How does a small helical protein hold on to a surface that mixes aromatic rings, exposed backbone and positive charge? Rings offer nonpolar packing, backbone needs well-aimed hydrogen bonds, and charges favor opposite partners. Here that surface belongs to a PadR-like family transcriptional regulator from Actinomycetota.

Target sequence: MTNEDRRPVWLRGVLDFCLLALLADGEAYGYELARRLEEHGLGTVPGGSLYPALLRREKLGHLRAEWRAGEGGPGRKYYAITPTGRAALEREAVAWRGFAAGVEATITGVAAR

Starting binder, 82 residues: MYEFFKEVRDIVRDVLRLMKRLGYEDEERAKDLHDGYDYLDMVLEMYKESGGDVDEEIIREARKVSASQLRIIRRFLREKLR

Predicted complex (target, then binder):
């Protein structure tokens, strides 16, 4: 039996929330956001999930997007959080902290660290 | 438009594989190609889900991405082929 990384499964449920949180610290483009999630230990973003998550938040008015092109170079689509997105993030973060505490309490006895 | 975006995405994938074999996976242009791949992949999925009724603004953006990706690829290949 092969051990599999469960983080892509877990990340799928919280991806757009995490992206919104990262964008609260500054604007960024898609590839940069994916790298930052990996740096936080959340694992590799599943292929084809990044832009749908960003689009969902954009349609809700939580993000805005803008194409930026360098002189003679390729364009990148940058995302920035909106005031509506910040309000949503604040509410969701409170709810998430309660949920996460429940998960931690549930697994407390599994691993003695 | 679907067939064109699919062709570009597939070419980008192949060039990214080549760049990895040659040790250029961390280069700035590889990052741009990864972003373009993911964007085009999303557009292709939207075509499949909508039966071809994709927002004109998204199609226009996808055409810009495609042109930019092809330019990056051409410059990279010319550089390596001398």
């Amino acid at each position: 039996m092969t051990n599999e990384d469960r983080r892509p499964v877990w990340l799928r449920g919280v991806l757009d929330f995490c992206l919104l949180a990262l964008l609260a610290d500054g604007e960024a483009y898609g590839y940069e956001l994916a790298r930052r999630l990996e740096e936080h230990g959340l694992g590799t973003v599943p292929g084809g999930s990044l832009y749908p998550a960003l689009l969902r938040r954009e349609k809700l008015g939580h993000l805005r997007a803008e194409w930026r092109a360098g002189e003679g170079g390729p364009g990148r689509k940058y995302y920035a959080i909106t005031p509506t997105g910040r309000a949503a993030l604040e509410r969701e973060a409170v709810a998430w902290r309660g949920f996460a505490a429940g998960v931690e309490a549930t697994i407390t006895g599994v691993a003695a660290r | 438009m679907y067939e064109f975006f699919k062709e570009v995405r597939d070419i980008v994938r192949d060039v990214l594989r080549l760049m990895k074999r040659l040790g250029y996976e961390d280069e700035e242009r590889a990052k741009d190609l990864h972003d373009g791949y993911d964007y085009l992949d999303m557009v292709l999925e939207m075509y499949k889900e909508s039966g071809g009724d994709v927002d004109e603004e998204i199609i226009r953006e996808a055409r810009k991405v495609s042109a930019s990706q092809l330019r990056i690829i051409r410059r990279f290949l010319r550089e390596k082929l001398r």

All structures and binding changes here come from computation, with nothing measured in the lab. Each variant is compared with the parent sequence, the best design so far. Residues belong to the binder unless marked as the target's.

Problem. Is the S68L variant going to bind the target worse?

Solution. Yes, worse, by prediction. S68 in helix 3 rests against target P74, and with leucine the model cannot place the binder reliably. This spot may have little room for a larger side chain.

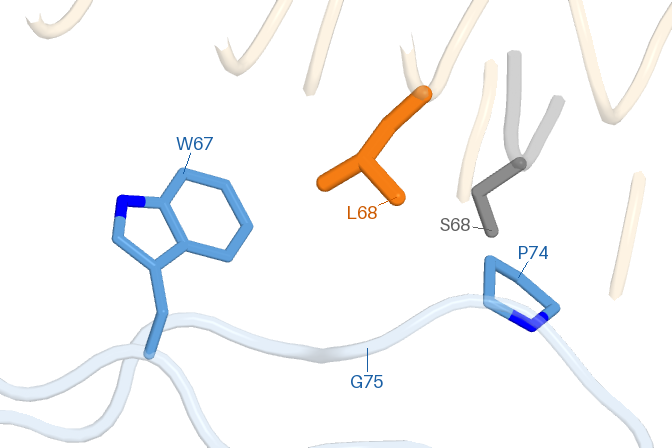
S68L near target W67, P74 and G75, with the old side chain gray, the new one orange and target residues blue. In every panel, a dashed line is a polar contact in that particular model; the text goes by what most predictions agree on, which may be fewer bonds.

Problem. Would you keep the D41N variant or drop it?

Solution. Drop it; predicted binding suffers. D41 in helix 2 only grazes target G48, yet swapping its acid for an amide leaves the complex uncertain. So faint a contact does not explain the loss.

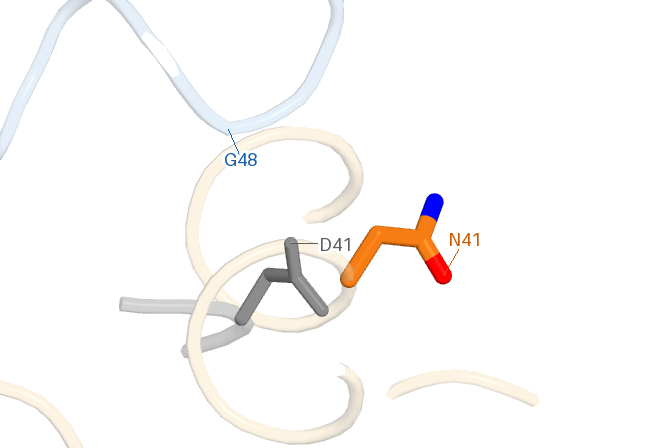
D41N beside target G48.

Problem. Is the H34V variant a poorer binder than the parent sequence?

Solution. Yes, it is predicted to be poorer. H34 in helix 2 lies against target Y31, and no dependable complex emerges with valine. A short, branched side chain probably covers tyrosine less well than a flat ring does.

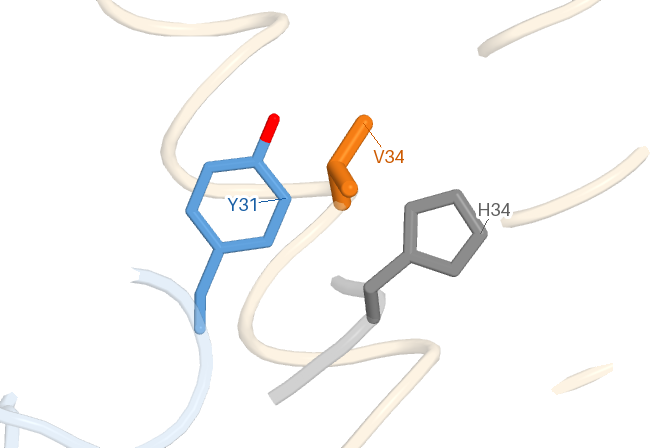
H34V beside target Y31.

Problem. Briefly: M42E+E61I+R75K and binding?

Solution. The combination impairs modelled binding, and the binder's placement becomes doubtful. M42 in helix 2 had covered target Y51 and P52, an awkward home for a charge. In helix 3, E61 had a hydrogen bond to target W67 and a salt bridge to target K77, both impossible for isoleucine, while R75 only brushed target G72. No single substitution can be blamed.

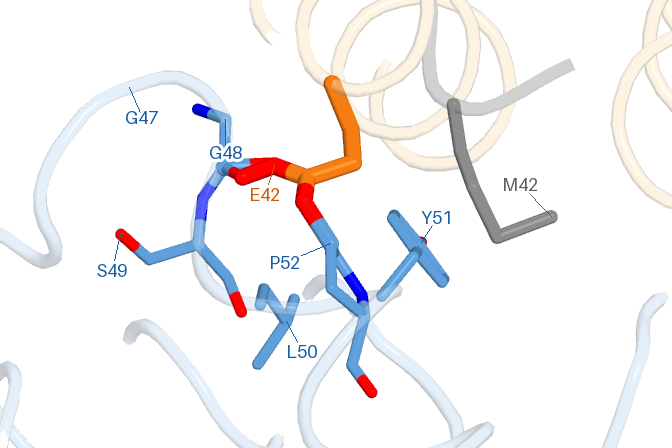
M42E with target G47 through P52.

Problem. Is the M42F variant going to bind the target worse?

Solution. No, the prediction is better. Like methionine, phenylalanine contacts target Y51 and P52, but its rigid ring plausibly fits those two rings more snugly. Nearby, D38 shifts its packing from target Y51 to target G47. M42F enters the parent sequence.

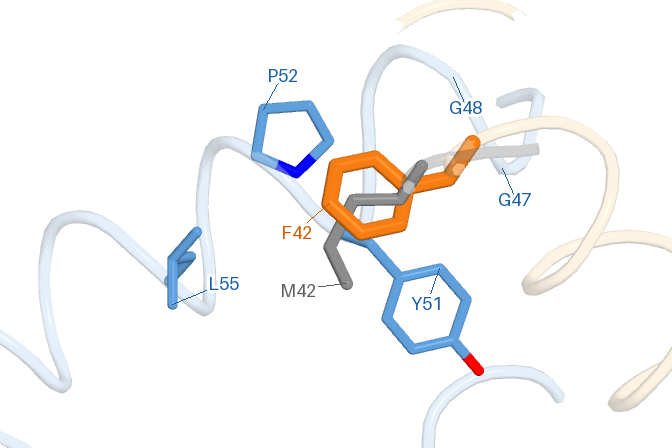
M42F among target G47, G48, Y51, P52 and L55.

Problem. Would you keep the D32H variant or drop it?

Solution. Drop it; computed binding weakens. D32 in helix 2 forms a salt bridge with target R76. Histidine instead hydrogen-bonds to that arginine and leans on it and target P74. S68 gains contacts with target W67 and G75, but E61 loses its bridge to target K77. The new contacts apparently cannot repay two lost charge pairs.

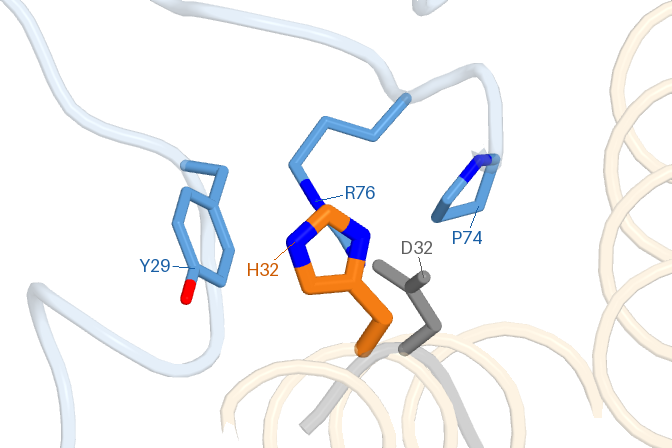
D32H with target Y29, P74 and R76.

Problem. Is the Y39W+F42W+R75L variant a poorer binder than the parent sequence?

Solution. Yes, a poorer one in the model. Position 39 in helix 2 still meets target Y51, W42 adds target G48 and L55 to the old Y51 and P52 contacts, and position 75 stays marginal. These contacts do not explain the decline, though they show that touching more residues need not help.

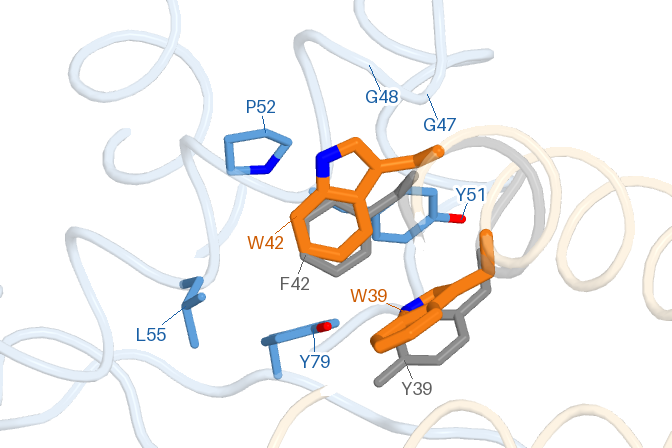
F42W and Y39W near target G48, Y51, P52 and L55.

Problem. Briefly: S68D and binding?

Solution. It impairs predicted binding. Serine hardly reaches target P74 in this parent, whereas aspartate presses against it, as D32 now does too. Charge beside a nonpolar ring may be costly, and, as with leucine, extra size may matter.

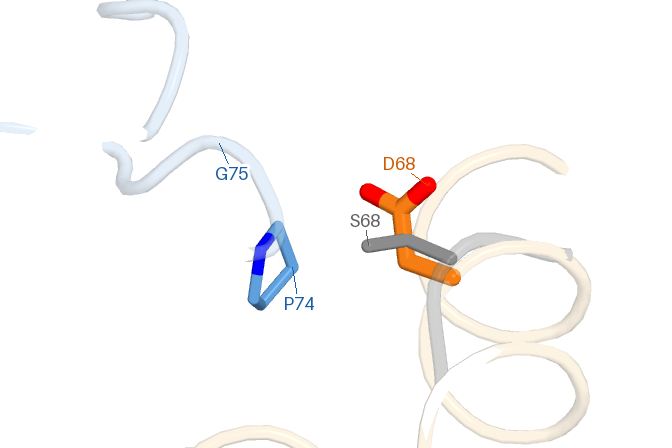
S68D beside target P74 and G75.

Problem. Is the Y39F variant going to bind the target worse?

Solution. Yes, far worse by prediction. Y39 sits against target Y51, and removing just its hydroxyl leaves no trustworthy arrangement of the pair. That packing contact alone does not account for so large an effect.

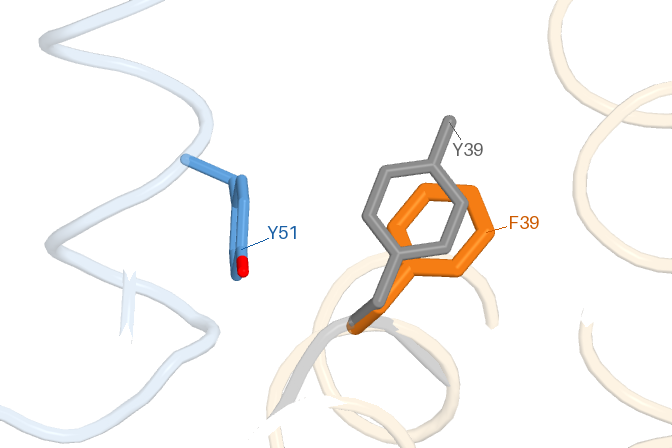
Y39F beside target Y51, laid onto the earlier design's pose.

Problem. Would you keep the E28H+F42L+R75K variant or drop it?

Solution. Drop it; modelled binding falls sharply, and the complex is unresolved. E28 in helix 2 had a salt bridge with target R76, F42 covered target Y51 and P52, and R75 skimmed target E71. Losing the acid or the phenyl ring could matter, but their effects cannot be separated.

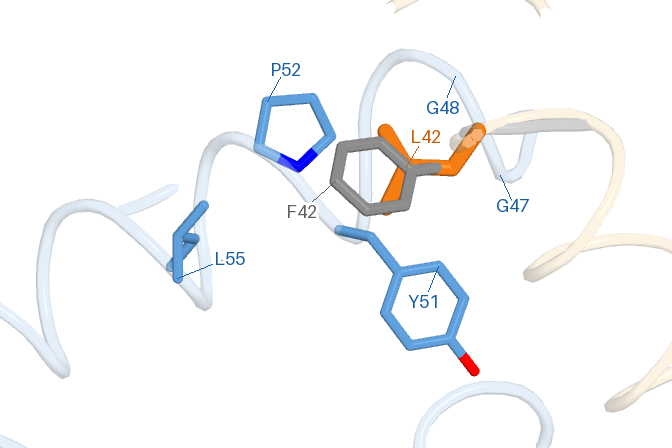
F42L near target Y51 and P52, laid onto the earlier design's pose.

Problem. Is the E28K variant a poorer binder than the parent sequence?

Solution. Yes, it is expected to be much poorer, with no convincing docking. Lysine puts a positive charge where glutamate paired with target R76, presumably turning attraction into repulsion.

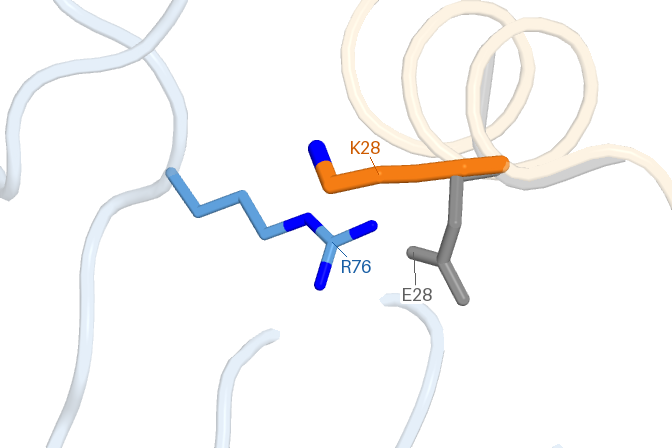
E28K beside target R76, laid onto the earlier design's pose.

Problem. Briefly: D35Y and binding?

Solution. It severely impairs computed binding. D35 in helix 2 nestles against target Y29 and Y31, hydrogen-bonding to the Y31 backbone and to target Y51. With tyrosine the placement is unreliable, probably because a bulky ring cannot reproduce these close polar contacts.

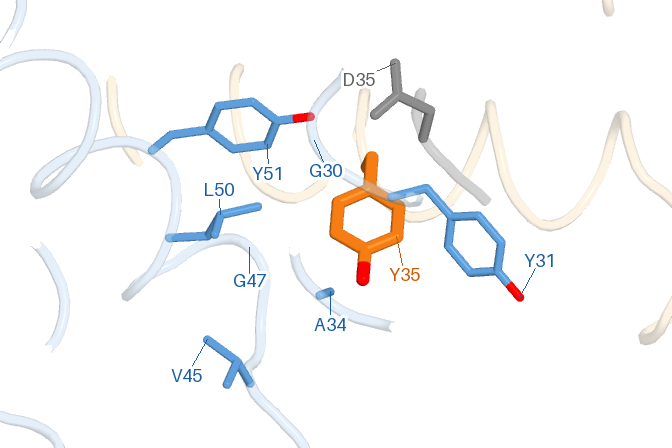
D35Y among target G30, Y31, L50 and Y51.

Problem. Is the F42L+R71Q+R75N variant going to bind the target worse?

Solution. Yes, much worse in the model, which finds no clear fit. The changes remove the ring that covered target Y51 and P52, the helix 3 arginine, R71, that hydrogen-bonded to the backbone of target G72, and R75, which grazed target E71. F42L is again a suspect, but is not tested alone.

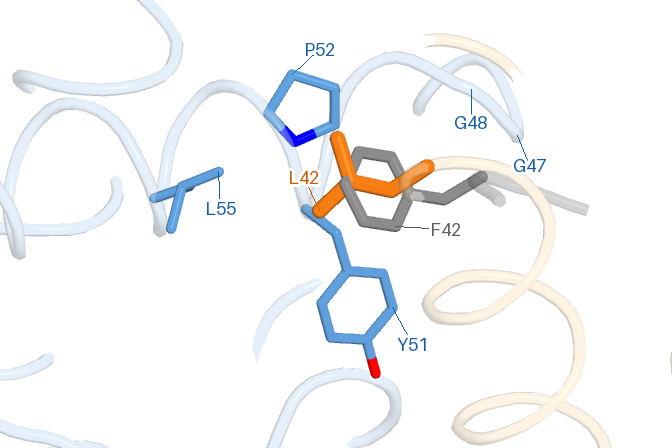
F42L near target Y51, P52 and L55.

Problem. Would you keep the K64R variant or drop it?

Solution. Keep it; predicted binding improves greatly. K64 in helix 3 has no lasting target contact. Arginine lies against target W67 and hydrogen-bonds to the backbone of target P74, while E28, R29 and D32 gain contacts with target E71. Arginine's flat guanidinium group likely suits both the tryptophan ring and the backbone oxygen. K64R joins M42F in the parent sequence.

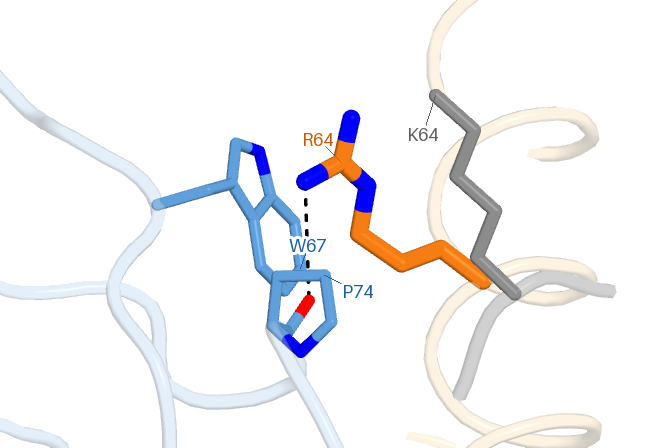
K64R with target W67 and P74.

Problem. Is the E27S+Y39V+D41V variant a poorer binder than the parent sequence?

Solution. No, it is predicted to be better. Loop position 27 makes no stable target contact either way, V39 keeps touching target Y51, and V41 settles against target G47 and G48, where aspartate only grazed G48. D38 trades target G47 for packing and a backbone hydrogen bond at G48. D35 gains contact with target G30 but loses its hydrogen bond to target Y51. Helix 2 may be seating more closely, though no substitution can be credited alone. All three carry forward.

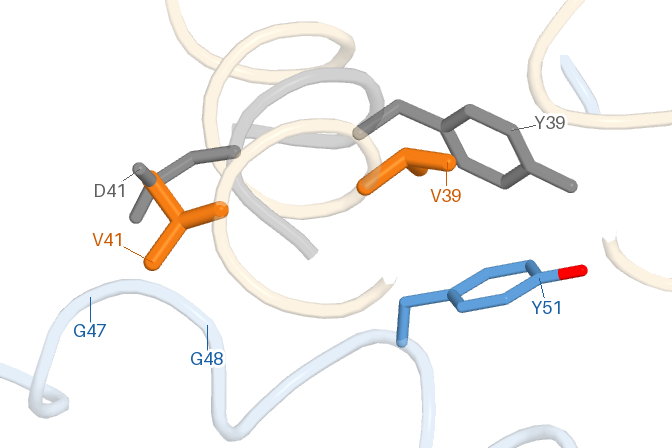
D41V and Y39V with target G47, G48 and Y51.

Problem. Briefly: D35P and binding?

Solution. It badly impairs modelled binding, leaving the complex ill defined. D35 now touches target Y29, G30 and Y31 and hydrogen-bonds to the backbone of the last two. Proline cannot supply those bonds and may also kink helix 2.

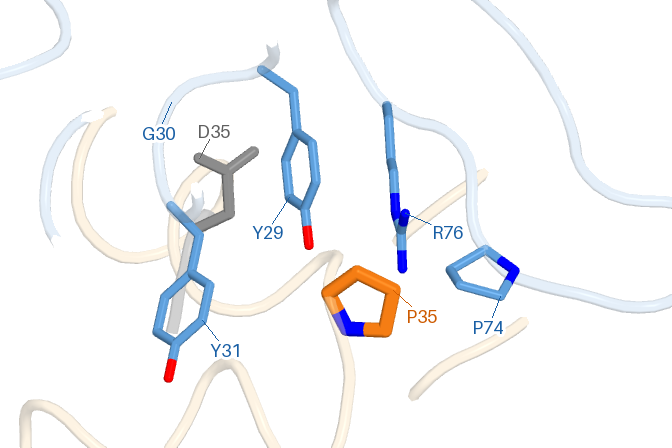
D35P near target Y29, G30 and Y31, laid onto the earlier design's pose.

Problem. Is the E61R variant going to bind the target worse?

Solution. Yes, the model rates it far worse. Arginine still touches target Y51 and W67, but loses glutamate's hydrogen bond to Y51 and salt bridge to target K77. I58 and V65 lose their holds on target L55 and W67, respectively, although K31 gains target Y29. Like charges probably push helix 3 away.

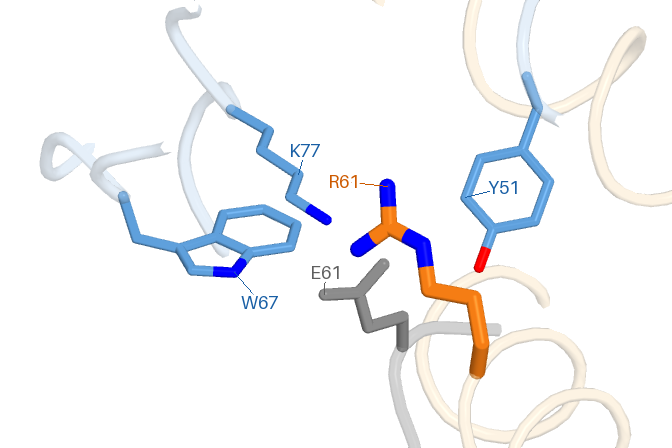
E61R with target Y51, W67 and K77.

Problem. Would you keep the H34R+D38Y+R75Q variant or drop it?

Solution. Drop it; expected binding drops steeply, and no credible complex remains. H34 had rested on target Y31, and R75 only brushed target G72. D38 in helix 2 had hydrogen-bonded to the backbone of target G48 through Y51, at the start of a helix, a natural site for aspartate. Losing that network is a plausible cause, though not isolated here.

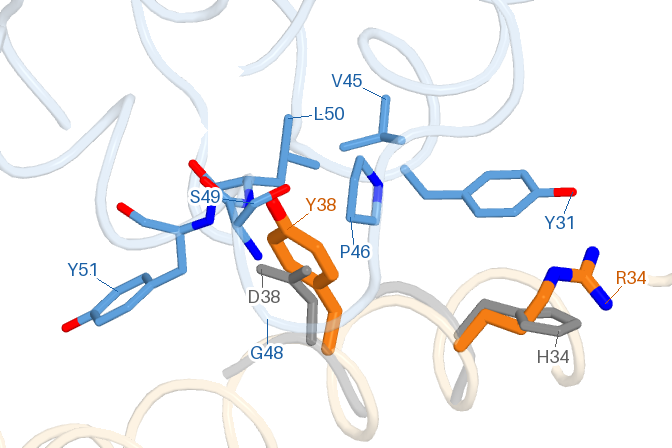
D38Y and H34R near target Y31 and G48 through Y51, laid onto the earlier design's pose.

The best design is E27S+Y39V+D41V+M42F+K64R. It is predicted to bind far better than the starting binder, with a confidently modelled interface.

Final sequence: MYEFFKEVRDIVRDVLRLMKRLGYEDSERAKDLHDGYDVLVFVLEMYKESGGDVDEEIIREARRVSASQLRIIRRFLREKLR

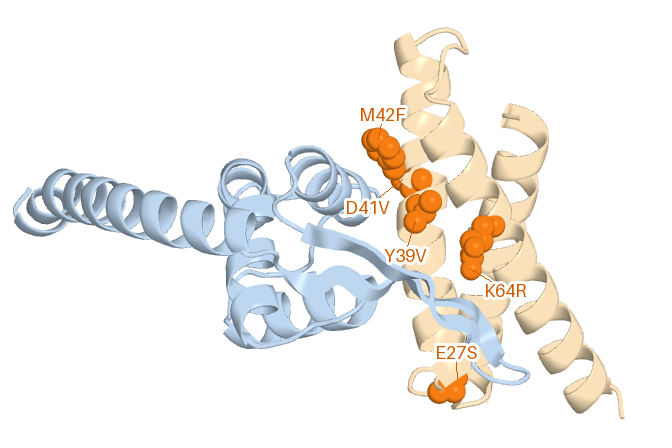
The final complex, with the target pale blue, the binder pale orange and side chains that differ from the start as orange spheres.

For this target, the predictions favor acids facing its positive residues: E28 and D32 for target R76, and E61 for target K77. They also favor compact aspartates at 35 and 38, which meet exposed target backbone at G30 and Y31 and from G48 through Y51.

The preferred partners for the target's rings are histidine at 34 for Y31, phenylalanine at 42 for Y51 and P52, and arginine at 64, alongside V65, for W67. Valines at 39 and 41 suit target Y51 and the neighboring glycines, though they are tested only together and with E27S.

The predictions argue against positive charge at 28 or 61, histidine at 32, tyrosine or proline at 35, and enlarging S68 to leucine or aspartate. Even the modest changes Y39F and D41N lower computed binding, so chemical similarity is no guarantee of safety.